# Fitting a nanobody to a helical patch of a DUF1488 protein

How can a binder cover greasy side chains while also satisfying the polar groups scattered among them? That is the problem posed by this site on a DUF1488 domain-containing protein from the Rhizobium/Agrobacterium group. Its helices and loops put leucines, valine and phenylalanine near an aspartate, a lysine and exposed backbone.

Target sequence: MALSFPNSSRSYDETHSRIRFLGYDGMFEVRFYVPAEVLTAGLSHWTASESDYLASFDALRSKILDAAKSAYKSRPNRSITLALEHFK

Starting nanobody (VHH): EVQLVESGGGLVQTGDSLRLSCAASGSTSDIVLAAWFRQAPGKQRELVARVNVADETYYADFAKVRFTISRDTAKQTVYLQMSSLRPEDTAVYYCAVMGLGLRYWGQGTQVTVSS

Co-folded model of the target and the binder:
């Protein structure tokens, strides 16, 4: 079982305050989410914008993808929301 | 573990300029935002400005014209350039950085603006 991330696209979901990105286990699509609070220690929406969260994601991408692989290995699912405990 | 050391505060006159510095050391690779906050006596701590790793900035309304936040990645340092200082800018100024669920604060540097 080998999760891959063939492109680097990601998007911000303002309604749920999280970033969405996709991984693939073969042809099987896996949706991943990173809550904004994970990236910026709970900064309120009044003080941080979408561009801050996207810049944070891009800067931490390697660690986020490692966390995604670890979370998927522990409990395979087609939709996974990452939390701080996944970053080890 | 990140350590932040603020410097550059002091007593100045109305109309003066002052540059605050915040030097970061330690495990800085996870830091994605840096900010300056201030706290005047009897008031709550308030955001002055922040800058992200793409050098995009945000300023509180009172700071938009007179203050500039910047960073020097090579020195791991964040700056706050303050111009046209007024007595109401008197406060302890705090540097803060954050990333991956962690937030670090400096000890603060006092800025006092006399009339």

Every structure and effect here is predicted, with no binding measurements involved. Residues are numbered sequentially along each chain, without an antibody numbering scheme. Each round mutates the nanobody and compares it with the reference, the best design so far.

## Round 1: G101V

How does G101V, in CDR3, affect affinity?

Result: Predicted affinity decreases, and the starting design remains the reference.

Gly101 makes a backbone-to-backbone hydrogen bond with the target's Val38. With valine, no reliable binding arrangement emerges. A branched side chain may hinder that close approach, though this model cannot show how.

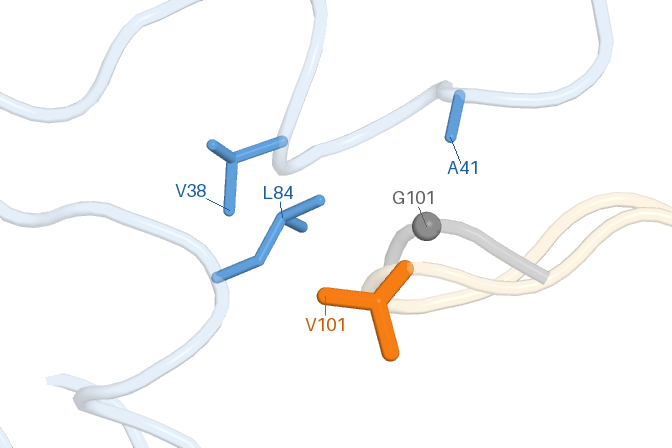
G101V near target Val38, Ala41 and Leu84, with old side chains gray, new ones orange and target residues blue. Throughout, dashed lines are the polar contacts of just the one model drawn; the text goes by what most predictions agree on, which may be fewer bonds.

## Round 2: M98W

Is M98W a good idea for binding?

Result: Yes, predicted affinity rises, and this becomes the reference.

Met98, in CDR3, rests against the target's Thr40 and Leu43. Tryptophan keeps both, reaches target Trp46 and hydrogen-bonds to the backbone of target Ala41. Its broad ring probably covers this loop better, although the added contacts come and go in later models.

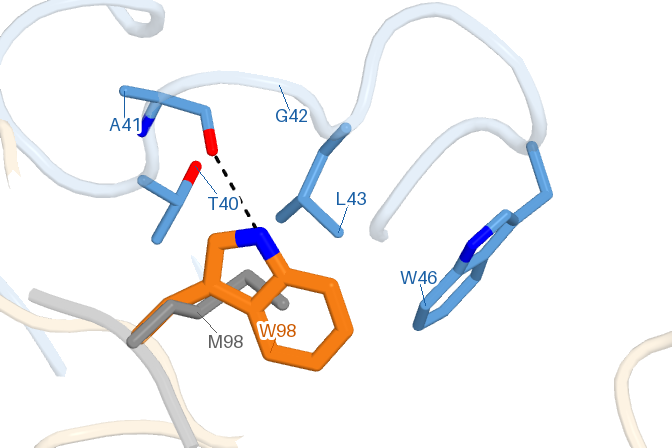
M98W beside target Thr40, Ala41, Leu43 and Trp46.

## Round 3: V32T

Does V32T rate as positive, negative or null for affinity?

Result: Positive, the prediction says, so Thr32 joins the reference.

Val32, in CDR1, lies against the target's Ser56 and Leu60. Threonine has nearly the same shape and preserves that fit, while its hydroxyl adds a hydrogen bond to the serine. This mixed polar and greasy spot seems to suit a side chain with both characters.

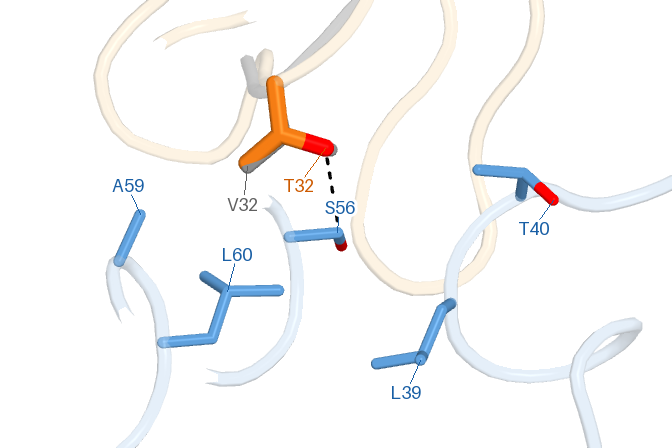
V32T beside target Ser56 and Leu60.

## Round 4: L33I and R103S

What do L33I and R103S together do to affinity?

Result: Computed affinity increases, and both mutations enter the reference.

In CDR1, Leu33 touches the target's Leu43 and Asp52, while isoleucine keeps only the aspartate. Arg103, in CDR3, gives up a hydrogen bond to the backbone of target Gly42, and serine just grazes target Ala41. Binder Leu100 trades target Leu84 for Leu60. These contacts don't explain the gain, and neither mutation can be credited alone.

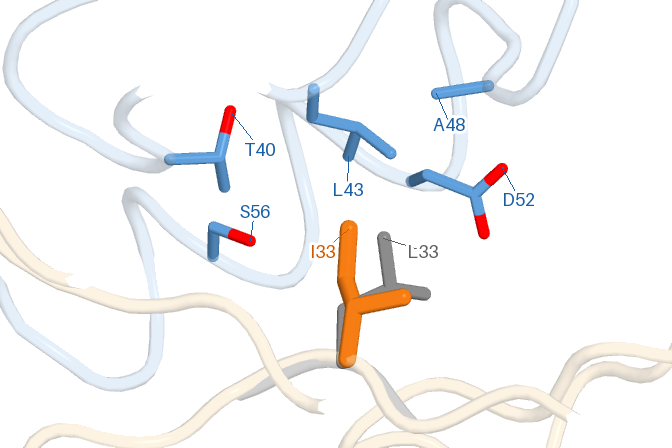
L33I near target Thr40, Leu43 and Asp52.

## Round 5: I33V and L100F

Would pairing I33V with L100F help binding?

Result: No, predicted binding drops sharply, and the reference stands.

Shortening Ile33 loses its contact with target Asp52. In CDR3, Leu100 nestles among the target's Val38, Leu60 and Phe87. Phenylalanine keeps the backbone bond to target Leu39 but exchanges Val38 for Lys63 and Ile64. A gap at 33, an oversized ring at 100, or both could be responsible.

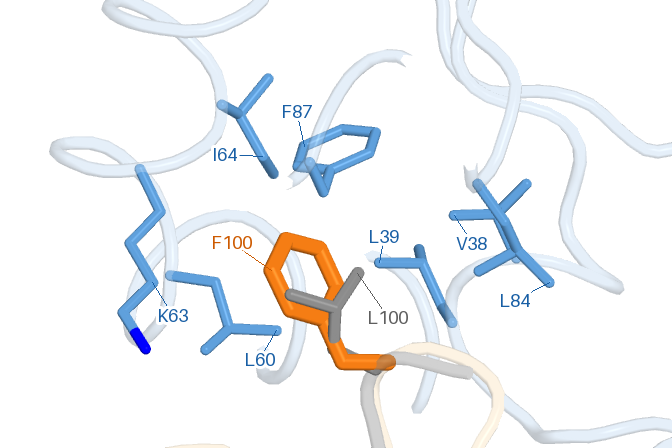
L100F among target Val38, Leu60, Lys63, Ile64 and Phe87.

## Round 6: G99W

Where does G99W fall: positive, negative or null?

Result: Strongly negative for predicted affinity, so Gly99 stays.

This CDR3 glycine bonds backbone to backbone with the target's Ala41. Tryptophan finds no stable contact, and neighboring Leu100 loses both its backbone bond to target Leu39 and its contact with Val38. Other hydrogen bonds form, but the bulky ring appears to disturb how the loop lies.

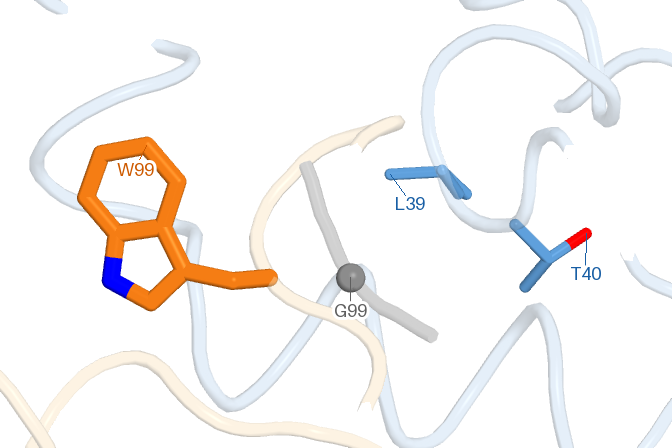
G99W near target Leu39 and Thr40.

## Round 7: N52S

How does affinity respond to N52S?

Result: Modelled affinity decreases greatly, and the reference is unchanged.

The binder's Asn52, in CDR2, hydrogen-bonds to the target's Asp52. Serine, probably too short to do so, only brushes target Ala55. Nearby, binder Val53 loses its contact with Ala55 and binder Glu56 its bond to target Ser51, suggesting that the asparagine steadies the whole loop.

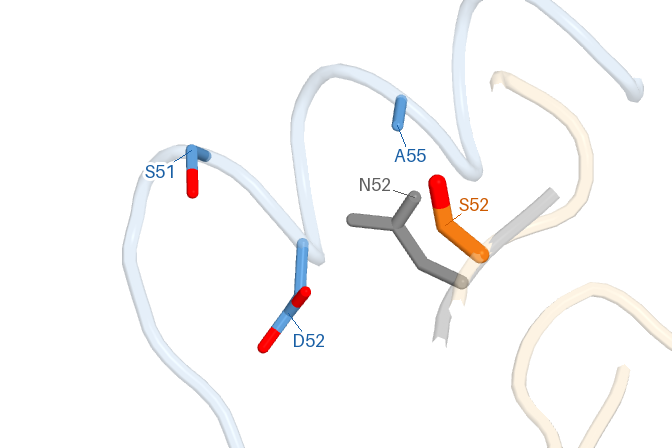
N52S near target Ser51, Asp52 and Ala55.

## Round 8: L100V

Is L100V a good move for binding?

Result: No, binding is predicted to drop, and Leu100 stays.

Valine retains the backbone bond to the target's Leu39 and still touches Leu60 and Phe87, but no longer reaches Val38. Being one carbon smaller, it likely leaves this hydrophobic patch underfilled.

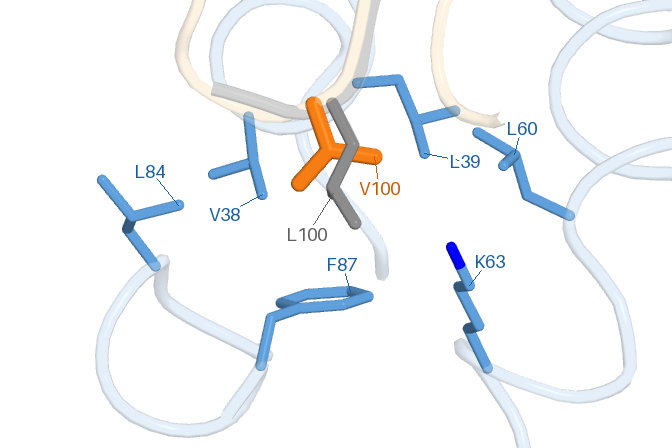
L100V among target Val38, Leu39, Leu60 and Phe87.

## Round 9: W98F and G99R

How do W98F and G99R rate as a pair?

Result: Negative for computed affinity, so neither is kept.

Phe98 holds on to the target's Leu43 and meets Gly42 and Trp46, but loses Thr40. Arg99 forfeits glycine's backbone bond to target Ala41 and merely skims the surface. That echoes round 6, although the smaller ring at 98 may also contribute.

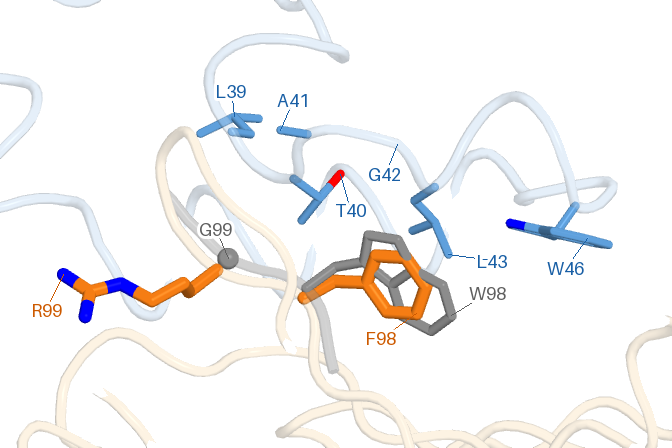
W98F and G99R along the target stretch from Leu39 to Trp46.

## Round 10: D30N

What effect does D30N have on affinity?

Result: The prediction shows no discernible effect, and the reference keeps Asp30.

This CDR1 aspartate forms a salt bridge with the target's Lys63. Neutral asparagine hydrogen-bonds to the lysine instead, and binder Ser29 joins in. Those bonds apparently make up for the lost charge.

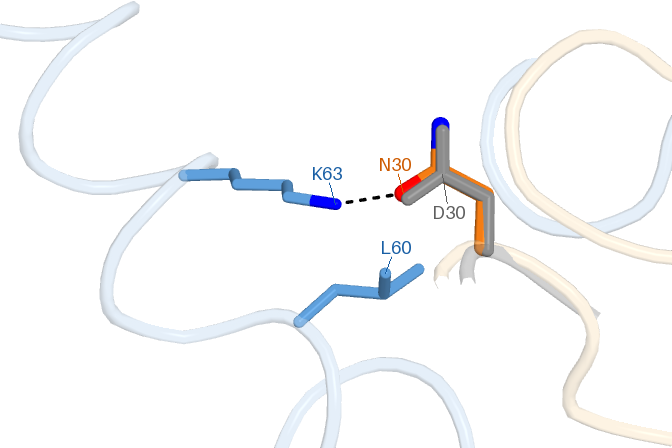
D30N near target Leu60 and Lys63.

## Round 11: N52V

Good idea or bad idea for binding: N52V?

Result: Bad idea, with a steep predicted drop, so Asn52 stays.

Valine leans on the target's Ala55 but cannot replace asparagine's hydrogen bond to target Asp52. Binder Arg50 also loses its packing against target Thr47 and Ala48. As with serine, the missing bond is the likeliest cause.

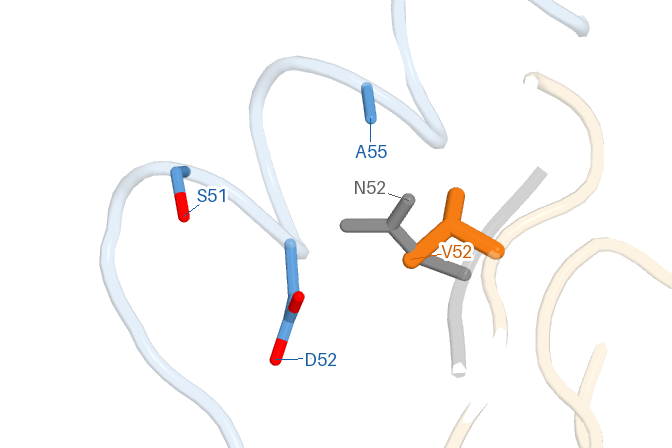
N52V near target Ser51, Asp52 and Ala55.

## Round 12: R50N and N52F

Are R50N and N52F together positive, negative or null?

Result: Heavily negative for predicted affinity, and the reference holds.

Arg50, in CDR2, forms a salt bridge with the target's Asp52 and a hydrogen bond to its Thr47 backbone. Asn50 does neither, resting on target Trp46 instead. Phe52 lies against target Thr47, Ala48 and Asp52 without asparagine's hydrogen bond, and the nanobody shifts. Stripping the aspartate of its polar partners is probably costly, though the mutations' shares cannot be separated.

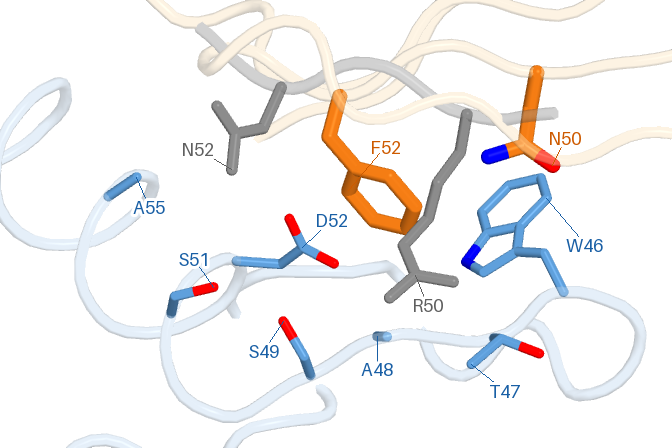
R50N and N52F near target Trp46, Thr47, Ala48 and Asp52.

## Round 13: E56K and G101S

What happens to affinity with E56K and G101S?

Result: Predicted affinity decreases, and neither mutation is carried forward.

Binder Glu56, in CDR2, hydrogen-bonds to the target's Ser51 but sits near the like-charged Asp52. Lysine removes that repulsion along with the bond. Ser101 keeps glycine's backbone bond to target Val38, adds another hydrogen bond there and touches target Leu84. The lost serine bond or crowding at 101 may outweigh these gains, but the cause is unresolved.

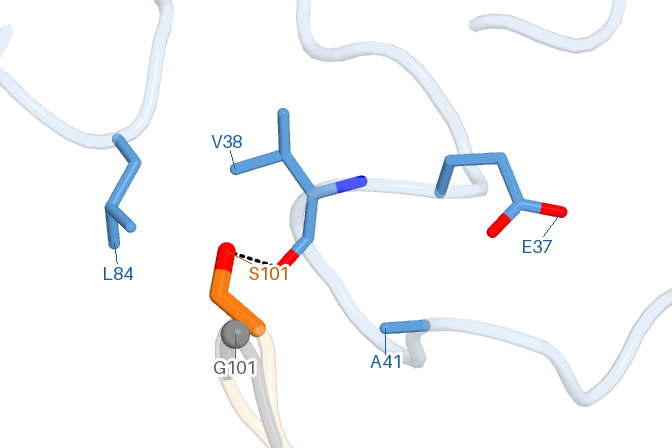
G101S near target Val38, Ala41 and Leu84.

## Round 14: R50P

Does R50P do binding any good?

Result: No, modelled binding falls steeply, and Arg50 stays.

Proline loses arginine's links to the target's Thr47, Ala48 and Asp52. The nanobody repositions, and CDR1 loses its bonds to target Ser56 and Lys63. This suggests that Arg50 is an anchor, although proline may also distort the binder's backbone.

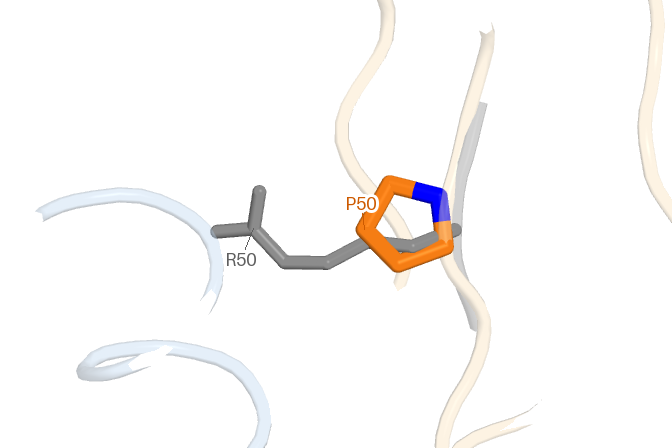
R50P with the old binder overlaid on the new pose, and no target residue near enough to draw.

## Round 15: S103G

How should S103G be rated for affinity?

Result: Null, most likely, as the prediction barely moves and the reference keeps Ser103.

Serine and glycine both make only glancing contact with the target's Ala41, so the hydroxyl seems to contribute little.

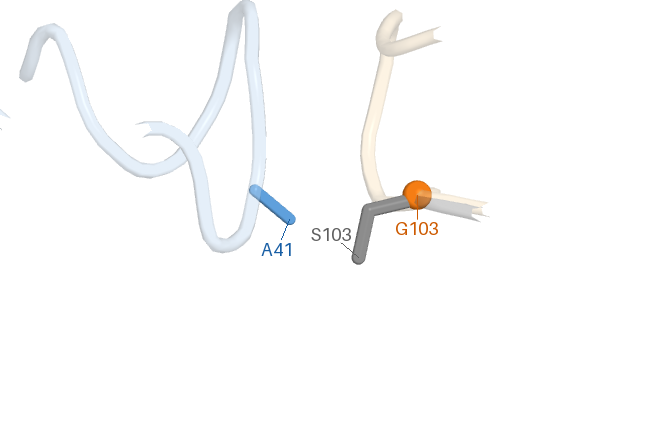
S103G near target Ala41.

## Round 16: T32L

How does T32L change affinity?

Result: Computed affinity decreases, so Thr32 stays.

Leucine still lies against the target's Ser56 and Leu60 but cannot hydrogen-bond to the serine. Threonine now outperforms both valine and leucine, which points to its hydroxyl as the advantage.

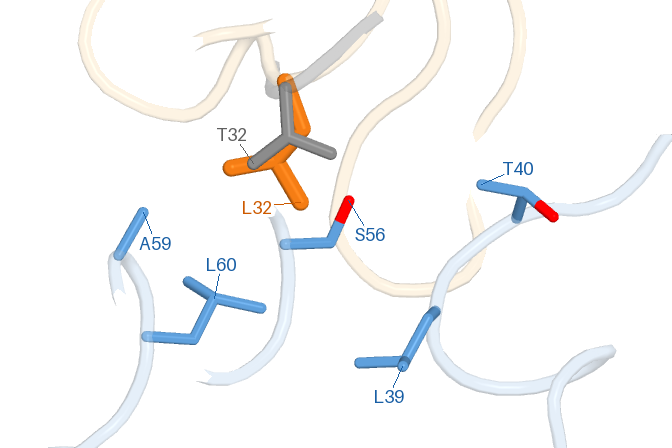
T32L beside target Ser56 and Leu60.

## What this target wants

The best design is the one from round 4, carrying V32T, L33I, M98W and R103S. It is predicted to bind far better than the start, with a confidently modelled interface.

Final sequence: EVQLVESGGGLVQTGDSLRLSCAASGSTSDITIAAWFRQAPGKQRELVARVNVADETYYADFAKVRFTISRDTAKQTVYLQMSSLRPEDTAVYYCAVWGLGLSYWGQGTQVTVSS

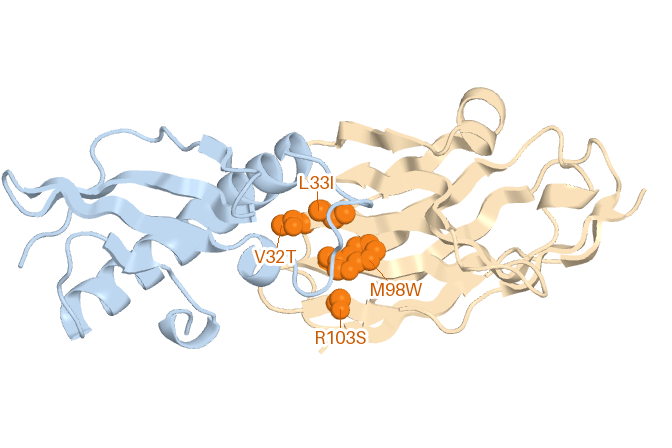
The final complex, with the target pale blue, the binder pale orange and side chains that differ from the start as orange spheres.

The predictions favor polar partners for the target's Asp52, supplied by Arg50 and Asn52 in CDR2. In CDR1, they favor threonine at 32, whose hydroxyl meets target Ser56. Ile33 and Glu56 are reasonable to keep, though neither was tested alone.

In CDR3, they favor tryptophan at 98 over the target's Thr40 and Leu43, and leucine at 100 among its Val38, Leu60 and Phe87. Glycines at 99 and 101 appear to let the loop lie close and pair with the target's backbone.

There is some freedom at 30 (aspartate or asparagine) and 103 (serine or glycine). The predictions argue against bulk at the CDR3 glycines, a shorter side chain at 100, a purely greasy one at 32, and any mutation that breaks the polar grip on the target's Asp52.